Engineer: What surface of the target does the binder cover?

Analyst: It lies across the strands and connecting loops of a bacterial RHS repeat protein, a surface rich in aromatic and aliphatic side chains and exposed backbone. The structures and binding outcomes here are all computed, not measured.

Engineer: The target sequence is: MVTKTAYRYDEMGRLVKAYKPFNLNFFCIHNGVITKKGDERFTTSFHYDSVTGGLTSIDFPDGSKETFQLDENGLPLEICYSNGLVSKRSYDDRSRLIEISEAGKNIHYVYDERDRVTNIMTPFGEMIYSYDQNGNVLSKTDPLGLTSTFEYDENDFLVKVIDALGGESFYEYSASGGLTKIVLPNGSIREIGYDEFERPVALK

The starting minibinder, with four helices, is: DRFREFRRRAQNLILTMTPEEAMTRISNLLRRFFPGITASELQVMLAILRQFFAFNPGEASPEGMERFRALVDFIWALEQRKR

Co-folded model of the target and the binder:
């Protein structure tokens, strides 16, 4: 059965609620009693301006909230978080994000002619990315100057990461393309299963 | 199909880039793979991804996996609506 009740839409097709699926795999047990089940306590709610139709706020299950000021294209110019943090954003004439300003810290984005970010300028230094001809990230250098490199299989799936210390991580995928296995540099293994709807289930 | 291709690209971005940049790139992928997506739908997707994005190379967490599942569920629902 492929019944999906995780999302609710209004009459105009806009998403107004997102629920966790009913799933006992995500329950908490306290003194032998199940204290969670999938219901509206784990709901994300989306609110829209009655005049413009644009998204104005999101209520998250933990009680936190985000409110938005959007440009004419629906891109956030400002996001106000319930903890008081204000994130201000600006875009170029191609609607690409060029700057984020939060708590007096600025992050600036530089793009190549293919609209791929090549540099991110942060208060702590510069991030630098390089790409292959398919648009895959080949290398990333963080603000400390530490470089990671990435390798892909013939189908452009990421299969290997080499960190700046030479540590290697490996990645495997199902026939349907879902990530199934991560091998960490210390040899530890993380496995991901998928249900009949291709949704990740509990790790082993 | 288009969902498998989207999943591949999104997984690669989540595994290779910072969360903020992955969000930006996935926003562009959503526009390309789902050309009827509205600006409000895009912001909802990015908000979901921001709240559920915790996956990086070398670390996997139950919270990150649940957030990735929510993203997959939302994209699946969007794909069904297109038809």
């Amino acid at each position: 059965m492929v019944t999906k009740t995780a999302y609710r839409y209004d009459e105009m097709g806009r998403l107004v609620k997102a629920y966790k699926p009913f799933n006992l795999n995500f329950f908490c047990i306290h003194n032998g009693v199940i204290t969670k089940k999938g219901d509206e306590r784990f709901t994300t709610s989306f609110h829209y301006d009655s005049v413009t139709g644009g998204l104005t706020s999101i209520d998250f299950p933990d009680g936190s909230k985000e409110t938005f000021q959007l440009d004419e294209n629906g891109l956030p110019l400002e996001i106000c978080y319930s903890n008081g943090l204000v994130s201000k954003r600006s875009y170029d004439d191609r609607s690409r994000l060029i700057e984020i300003s939060e708590a007096g810290k600025n992050i600036h984005y530089v793009y190549d002619e293919r609209d791929r970010v090549t540099n991110i300028m942060t208060p702590f230094g510069e991030m630098i990315y390089s790409y292959d001809q398919n648009g895959n990230v080949l290398s990333k250098t963080d603000p400390l100057g530490l470089t990671s490199t990435f390798e892909y299989d013939e189908n452009d799936f990421l299969v290997k990461v080499i960190d700046a210390l030479g540590g290697e991580s490996f990645y495997e995928y199902s026939a349907s393309g879902g990530l199934t296995k991560i091998v960490l540099p210390n040899g530890s293994i993380r496995e991901i299963g998928y249900d009949e709807f291709e949704r990740p289930v509990a790790l082993k | 199909d288009r969902f498998r291709e989207f999943r591949r690209r999104a997984q690669n971005l989540i595994l290779t880039m910072t969360p903020e940049e992955a969000m930006t790139r996935i926003s562009n992928l959503l526009r390309r793979f789902f050309p009827g997506i509205t600006a409000s739908e895009l912001q909802v997707m990015l908000a979901i991804l921001r709240q559920f994005f915790a996956f990086n190379p070398g670390e996997a967490s139950p919270e990150g996996m649940e957030r990735f599942r929510a993203l997959v569920d939302f994209i699946w629902a969007l794909e069904q609506r297109k038809r």

What does V72D, in the binder's helix 4, do?

Analyst: Predicted binding is unchanged. Val72 rests against target Arg199, while aspartate sits against Pro200 and forms no salt bridge with that arginine. The starting design remains the current lead.

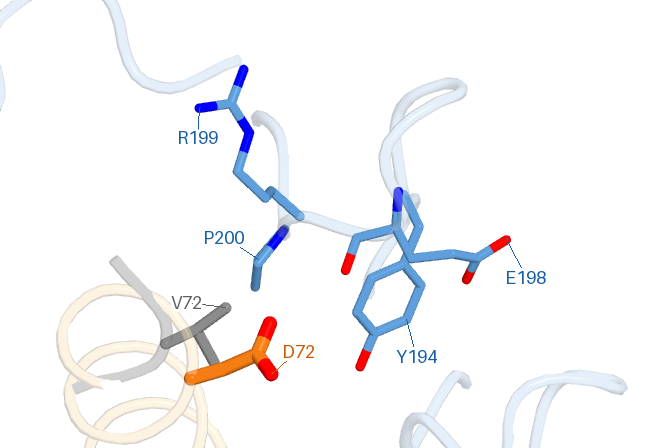
V72D near target Arg199 and Pro200, with the old side chain gray, the new one orange and target residues blue. The close-ups each come from a single predicted structure, whose polar contacts are dashed; a bond that most other predictions lack is treated as absent in the text.

Engineer: And R9F, in helix 1?

Analyst: That candidate is predicted to bind worse and is dropped. Neither side chain holds a steady target contact, but binder Arg7 and Arg8 lose hydrogen bonds to the target backbone. The cost may be indirect, through the seating of helix 1.

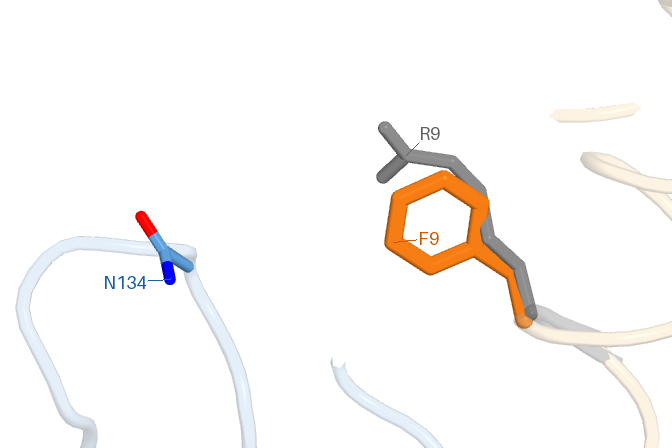
R9F beside target Asn134.

Engineer: What about L15I/I48V, in helices 1 and 3?

Analyst: The prediction stays level, so neither is kept. Isoleucine meets target Leu158 and Tyr171 just as leucine does, and shortening Ile48 removes only a glancing touch on target Phe46. These conservative replacements seem to preserve the hydrophobic fit.

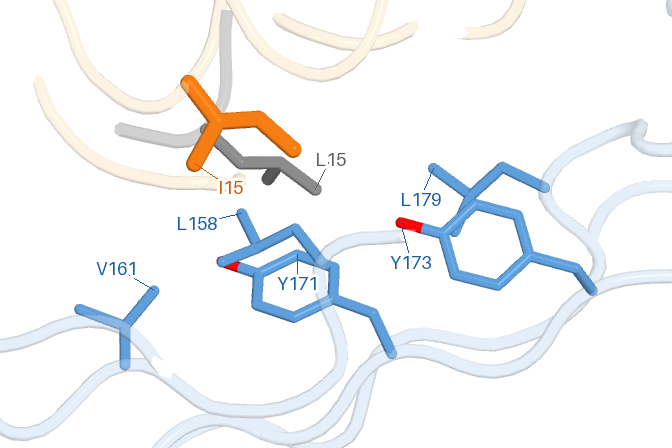
L15I among target Leu158, Tyr171 and Leu179.

Engineer: How does R8D fare, in helix 1?

Analyst: Predicted binding is sharply reduced, and the binder can no longer be placed reliably. Arg8, which stays, lies along target Asp156 and Phe157 and hydrogen-bonds to the Asp156 backbone. Aspartate lacks its reach and donor groups, and probably brings like charges together.

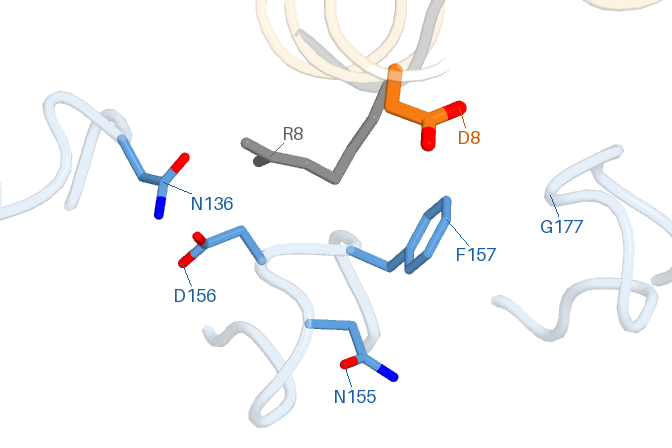
R8D near target Asn155, Asp156 and Phe157.

Engineer: What happens with R25Q, in helix 2?

Analyst: Predicted binding is improved, making this the current lead. Arg25 has no stable partner, whereas the shorter, neutral glutamine hydrogen-bonds to target Tyr131. The binder also resettles: its Arg8 and Arg9 bond to the backbone of target Asn155 and Asn134, and its Glu21 to target Tyr129, while its Arg4 lets go. The gain may owe as much to this new seating as to the glutamine's own bond.

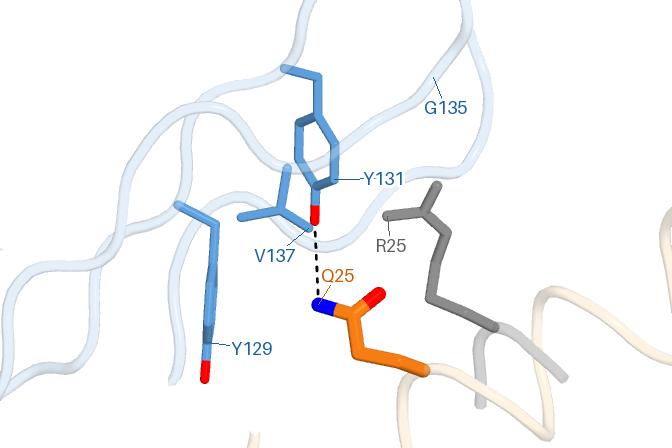
R25Q near target Tyr129, Tyr131 and Val137.

Engineer: And Q51N/M65F, in helices 3 and 4?

Analyst: The pair comes out behind in the prediction and is discarded. Asparagine keeps Gln51's contact with target Phe60 but loses its hydrogen bond to Thr44. Phenylalanine trades Met65's contact with target Leu179 for Ile192 and the stretch from Pro200 to Leu203. Broader contact does not guarantee a better fit, though either replacement could be responsible.

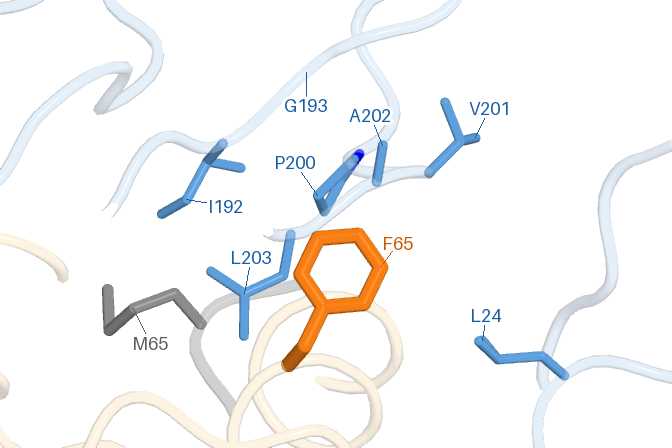
M65F near target Ile192, Pro200 and Leu203, with the old binder overlaid on the new pose.

Engineer: What about I48K/A70L, in those same helices?

Analyst: The modelled interface deteriorates badly, so both are left out. Ile48 grazes target Leu15 and Phe46, but lysine finds no lasting partner. Leu70 reaches target Lys20, which alanine does not. The binder moves, and its Arg8 and Arg9 lose their bonds to Asn155 and Asn134. A charge beside a hydrophobic patch is a plausible cause, but the two effects cannot be separated.

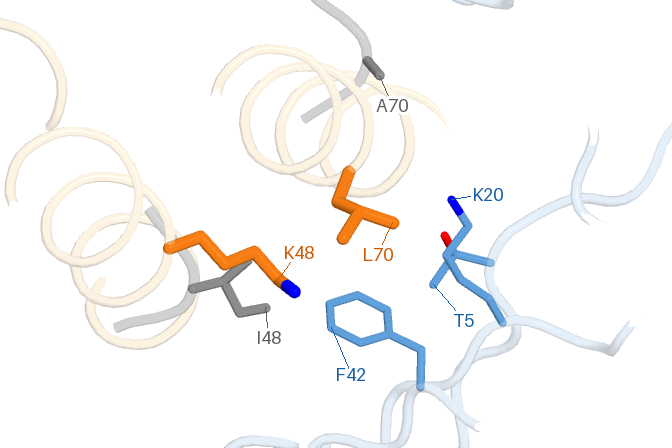
I48K/A70L with target Thr5, Lys20 and Phe42, the old binder overlaid on the new pose.

Engineer: What does Q43M do in helix 3?

Analyst: It makes no real difference to predicted binding and is not retained. Gln43 touches target Pro76, and methionine adds Leu55 and Phe68, suitable neighbors for a nonpolar chain. Binder Ser40 loses its own contact with Leu55, which may offset that.

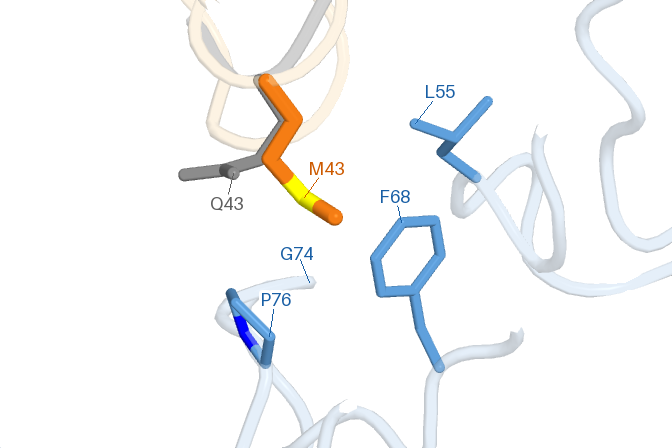
Q43M among target Leu55, Phe68 and Pro76.

Engineer: And R69M, in helix 4?

Analyst: Predicted binding holds steady, and the current lead stands. Arg69's salt bridge to target Glu198 disappears, and methionine finds no partner, while binder Gln11 gains contact with target Tyr173 and Leu179. That bridge appears dispensable in this pose.

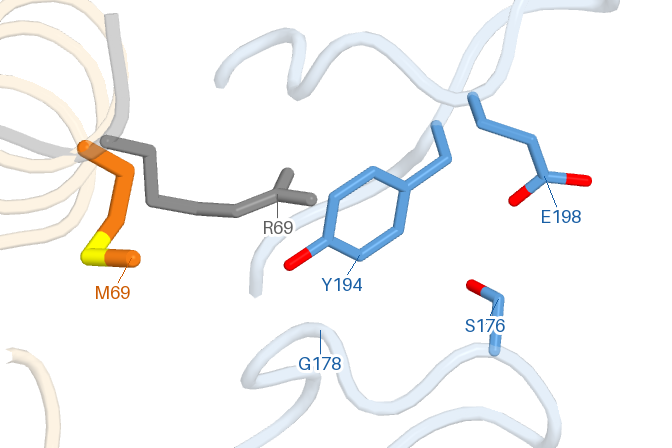
R69M near target Ser176, Gly178 and Glu198.

Engineer: How about R67Y/F74W, both in helix 4?

Analyst: This candidate is predicted to bind about as well, and is set aside. Tyr67 only brushes target Lys20 and Pro21, where arginine has no firm contact. Tryptophan keeps Phe74's contact with target Tyr7, adds Leu15 and hydrogen-bonds to Tyr9. There seems to be room for the larger ring, without a net gain for the pair.

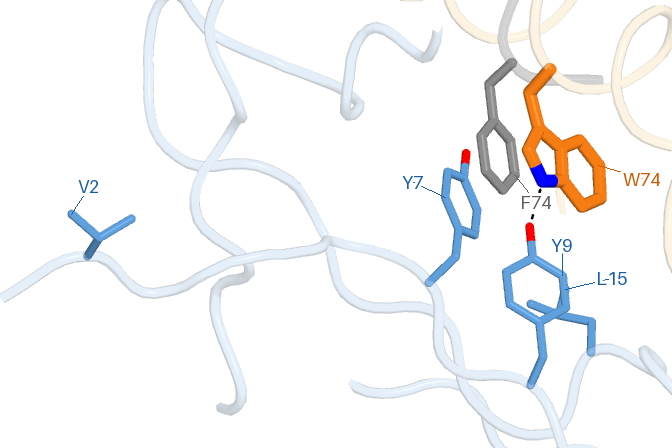
F74W beside target Tyr7, Tyr9 and Leu15.

Engineer: And R4N/Q51V, in helices 1 and 3?

Analyst: Predicted binding is unchanged, so neither carries forward. Position 4 is clear of the target with either side chain. Valine gives up Gln51's hydrogen bond to target Thr44 but lies against Phe60 and Pro61. Nonpolar contact may compensate, so losing that bond need not explain the Q51N/M65F result.

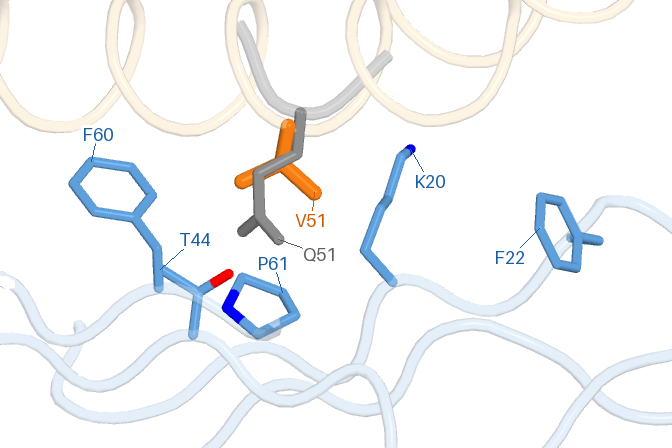
Q51V near target Thr44, Phe60 and Pro61.

Engineer: What about L15F, in helix 1?

Analyst: It is expected to hurt, and leucine stays. Both side chains meet target Leu158, Tyr171 and Leu179, so the contacts don't explain the drop. Since isoleucine is tolerated in L15I/I48V, the site may suit a compact aliphatic group better than a rigid ring.

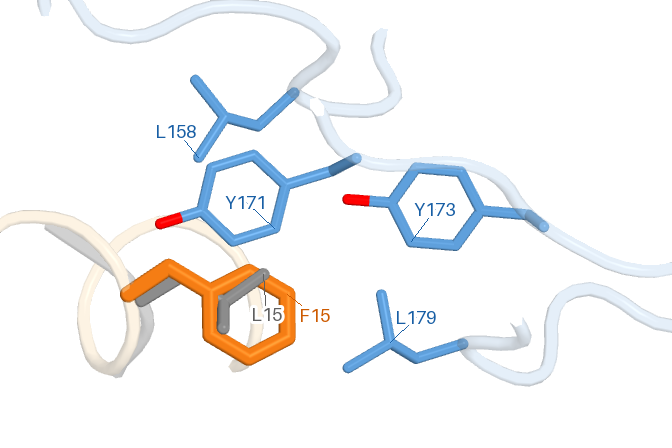
L15F among target Leu158, Tyr171 and Leu179.

Engineer: What comes of E21D/A60L, in helix 2 and the loop before helix 4?

Analyst: The pair comes out ahead in the prediction and becomes the current lead. Aspartate keeps Glu21's hydrogen bond to target Tyr129, exchanges Met127 for Ile120 and gives up the salt bridge to Lys140. Leu60, like alanine, only skims target Ile182. The binder repositions, bringing its Thr16, Thr24 and Gln25 against target Val137, Tyr111 and Arg116, respectively. The shorter acid may let helix 2 settle more snugly, but neither replacement can be credited alone.

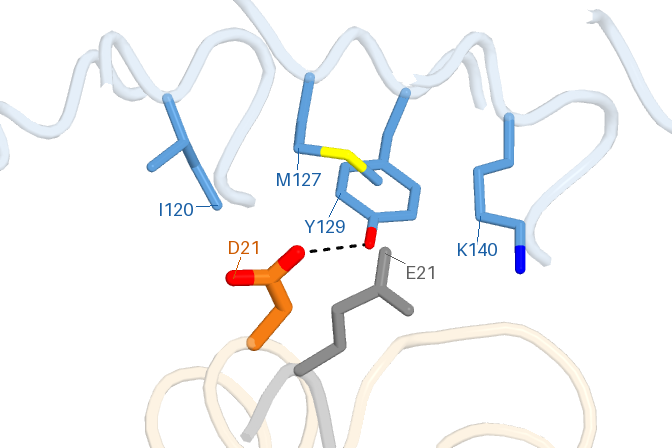
E21D near target Ile120, Met127, Tyr129 and Lys140.

Engineer: And E66R, in helix 4?

Analyst: It is predicted to bind far worse and is not adopted. Glu66 lies against target Ile192, while arginine has no steady contact. Binder Pro62 also comes away from target Ile182 and Ile192, and binder Arg69 loses its bond to the Ser176 backbone. The longer, oppositely charged chain probably unsettles this end of the helix.

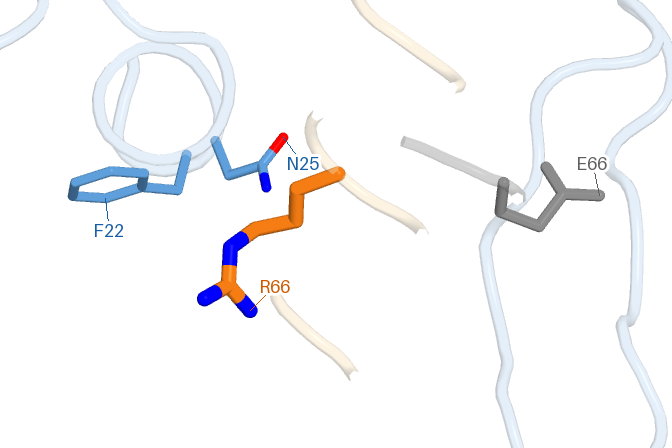
E66R with target Phe22 and Asn25, the old binder overlaid on the new pose.

Engineer: What does R81Y do, near the binder's C-terminus?

Analyst: Predicted binding is reduced, so arginine remains. Arg81 just reaches target Tyr9, and tyrosine makes no stable contact. The binder shifts, separating its Pro62 from target Ile182 and its Arg69 from Ser176 and Gly178. Those distant losses may matter more than the faint local contact.

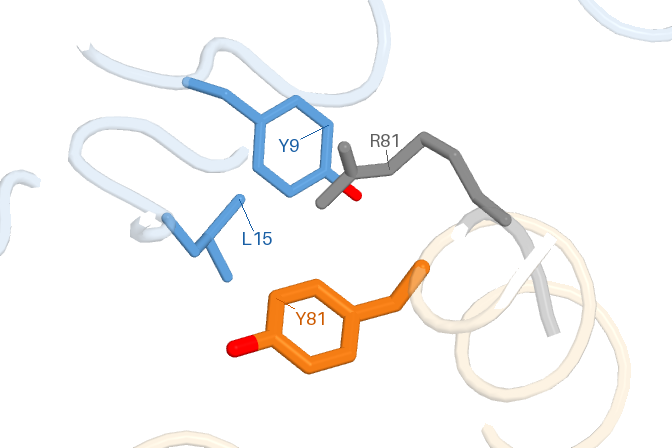
R81Y near target Tyr9 and Leu15, with the old binder overlaid on the new pose.

Engineer: Which design is best overall?

Analyst: The one carrying E21D/R25Q/A60L, which is predicted to bind far better than the start, with a confidently modelled interface.

Its sequence is: DRFREFRRRAQNLILTMTPEDAMTQISNLLRRFFPGITASELQVMLAILRQFFAFNPGELSPEGMERFRALVDFIWALEQRKR

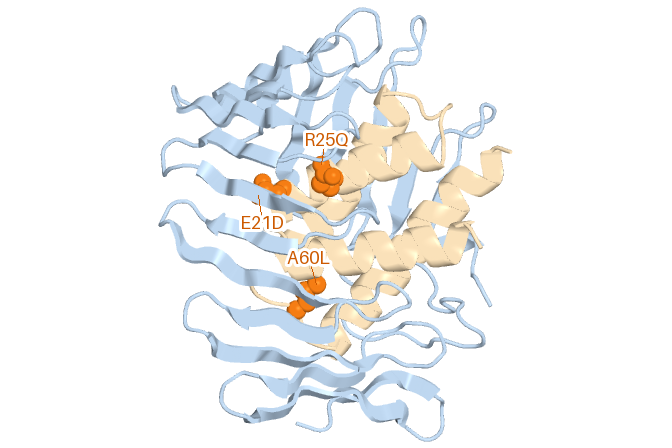
The whole final complex, with the target pale blue, the binder pale orange and side chains that differ from the start as orange spheres.

Engineer: So what does this target want from a binder?

Analyst: The predictions favor polar groups that reach its backbone, interspersed with well-fitted nonpolar contacts. In helix 1, that means Arg8 along target Asp156 and Phe157, Arg9, Gln11 and Asn12 bonding to target backbone, and an aliphatic residue at 15 against target Leu158. In helix 2, they favor neutral Gln25 by target Arg116 and Val117, and Asp21, introduced alongside Leu60, bonding to target Tyr129.

Helix 3 covers target Phe46, Leu55 and Phe60 with Val44 and Ala47, and its Arg50 pairs with target Glu66. Helix 4 sets Pro62 and the binder's own Glu66 against target Ile192, with an aromatic residue at 74 on target Tyr7.

The predictions argue against reversing the charge at binder positions 8 or 66, against the aromatic replacements tried at 9, 15 and 81, and against the pairs I48K/A70L and Q51N/M65F. Extra local contacts often bring no predicted gain, while both improvements accompany a reseating of the binder.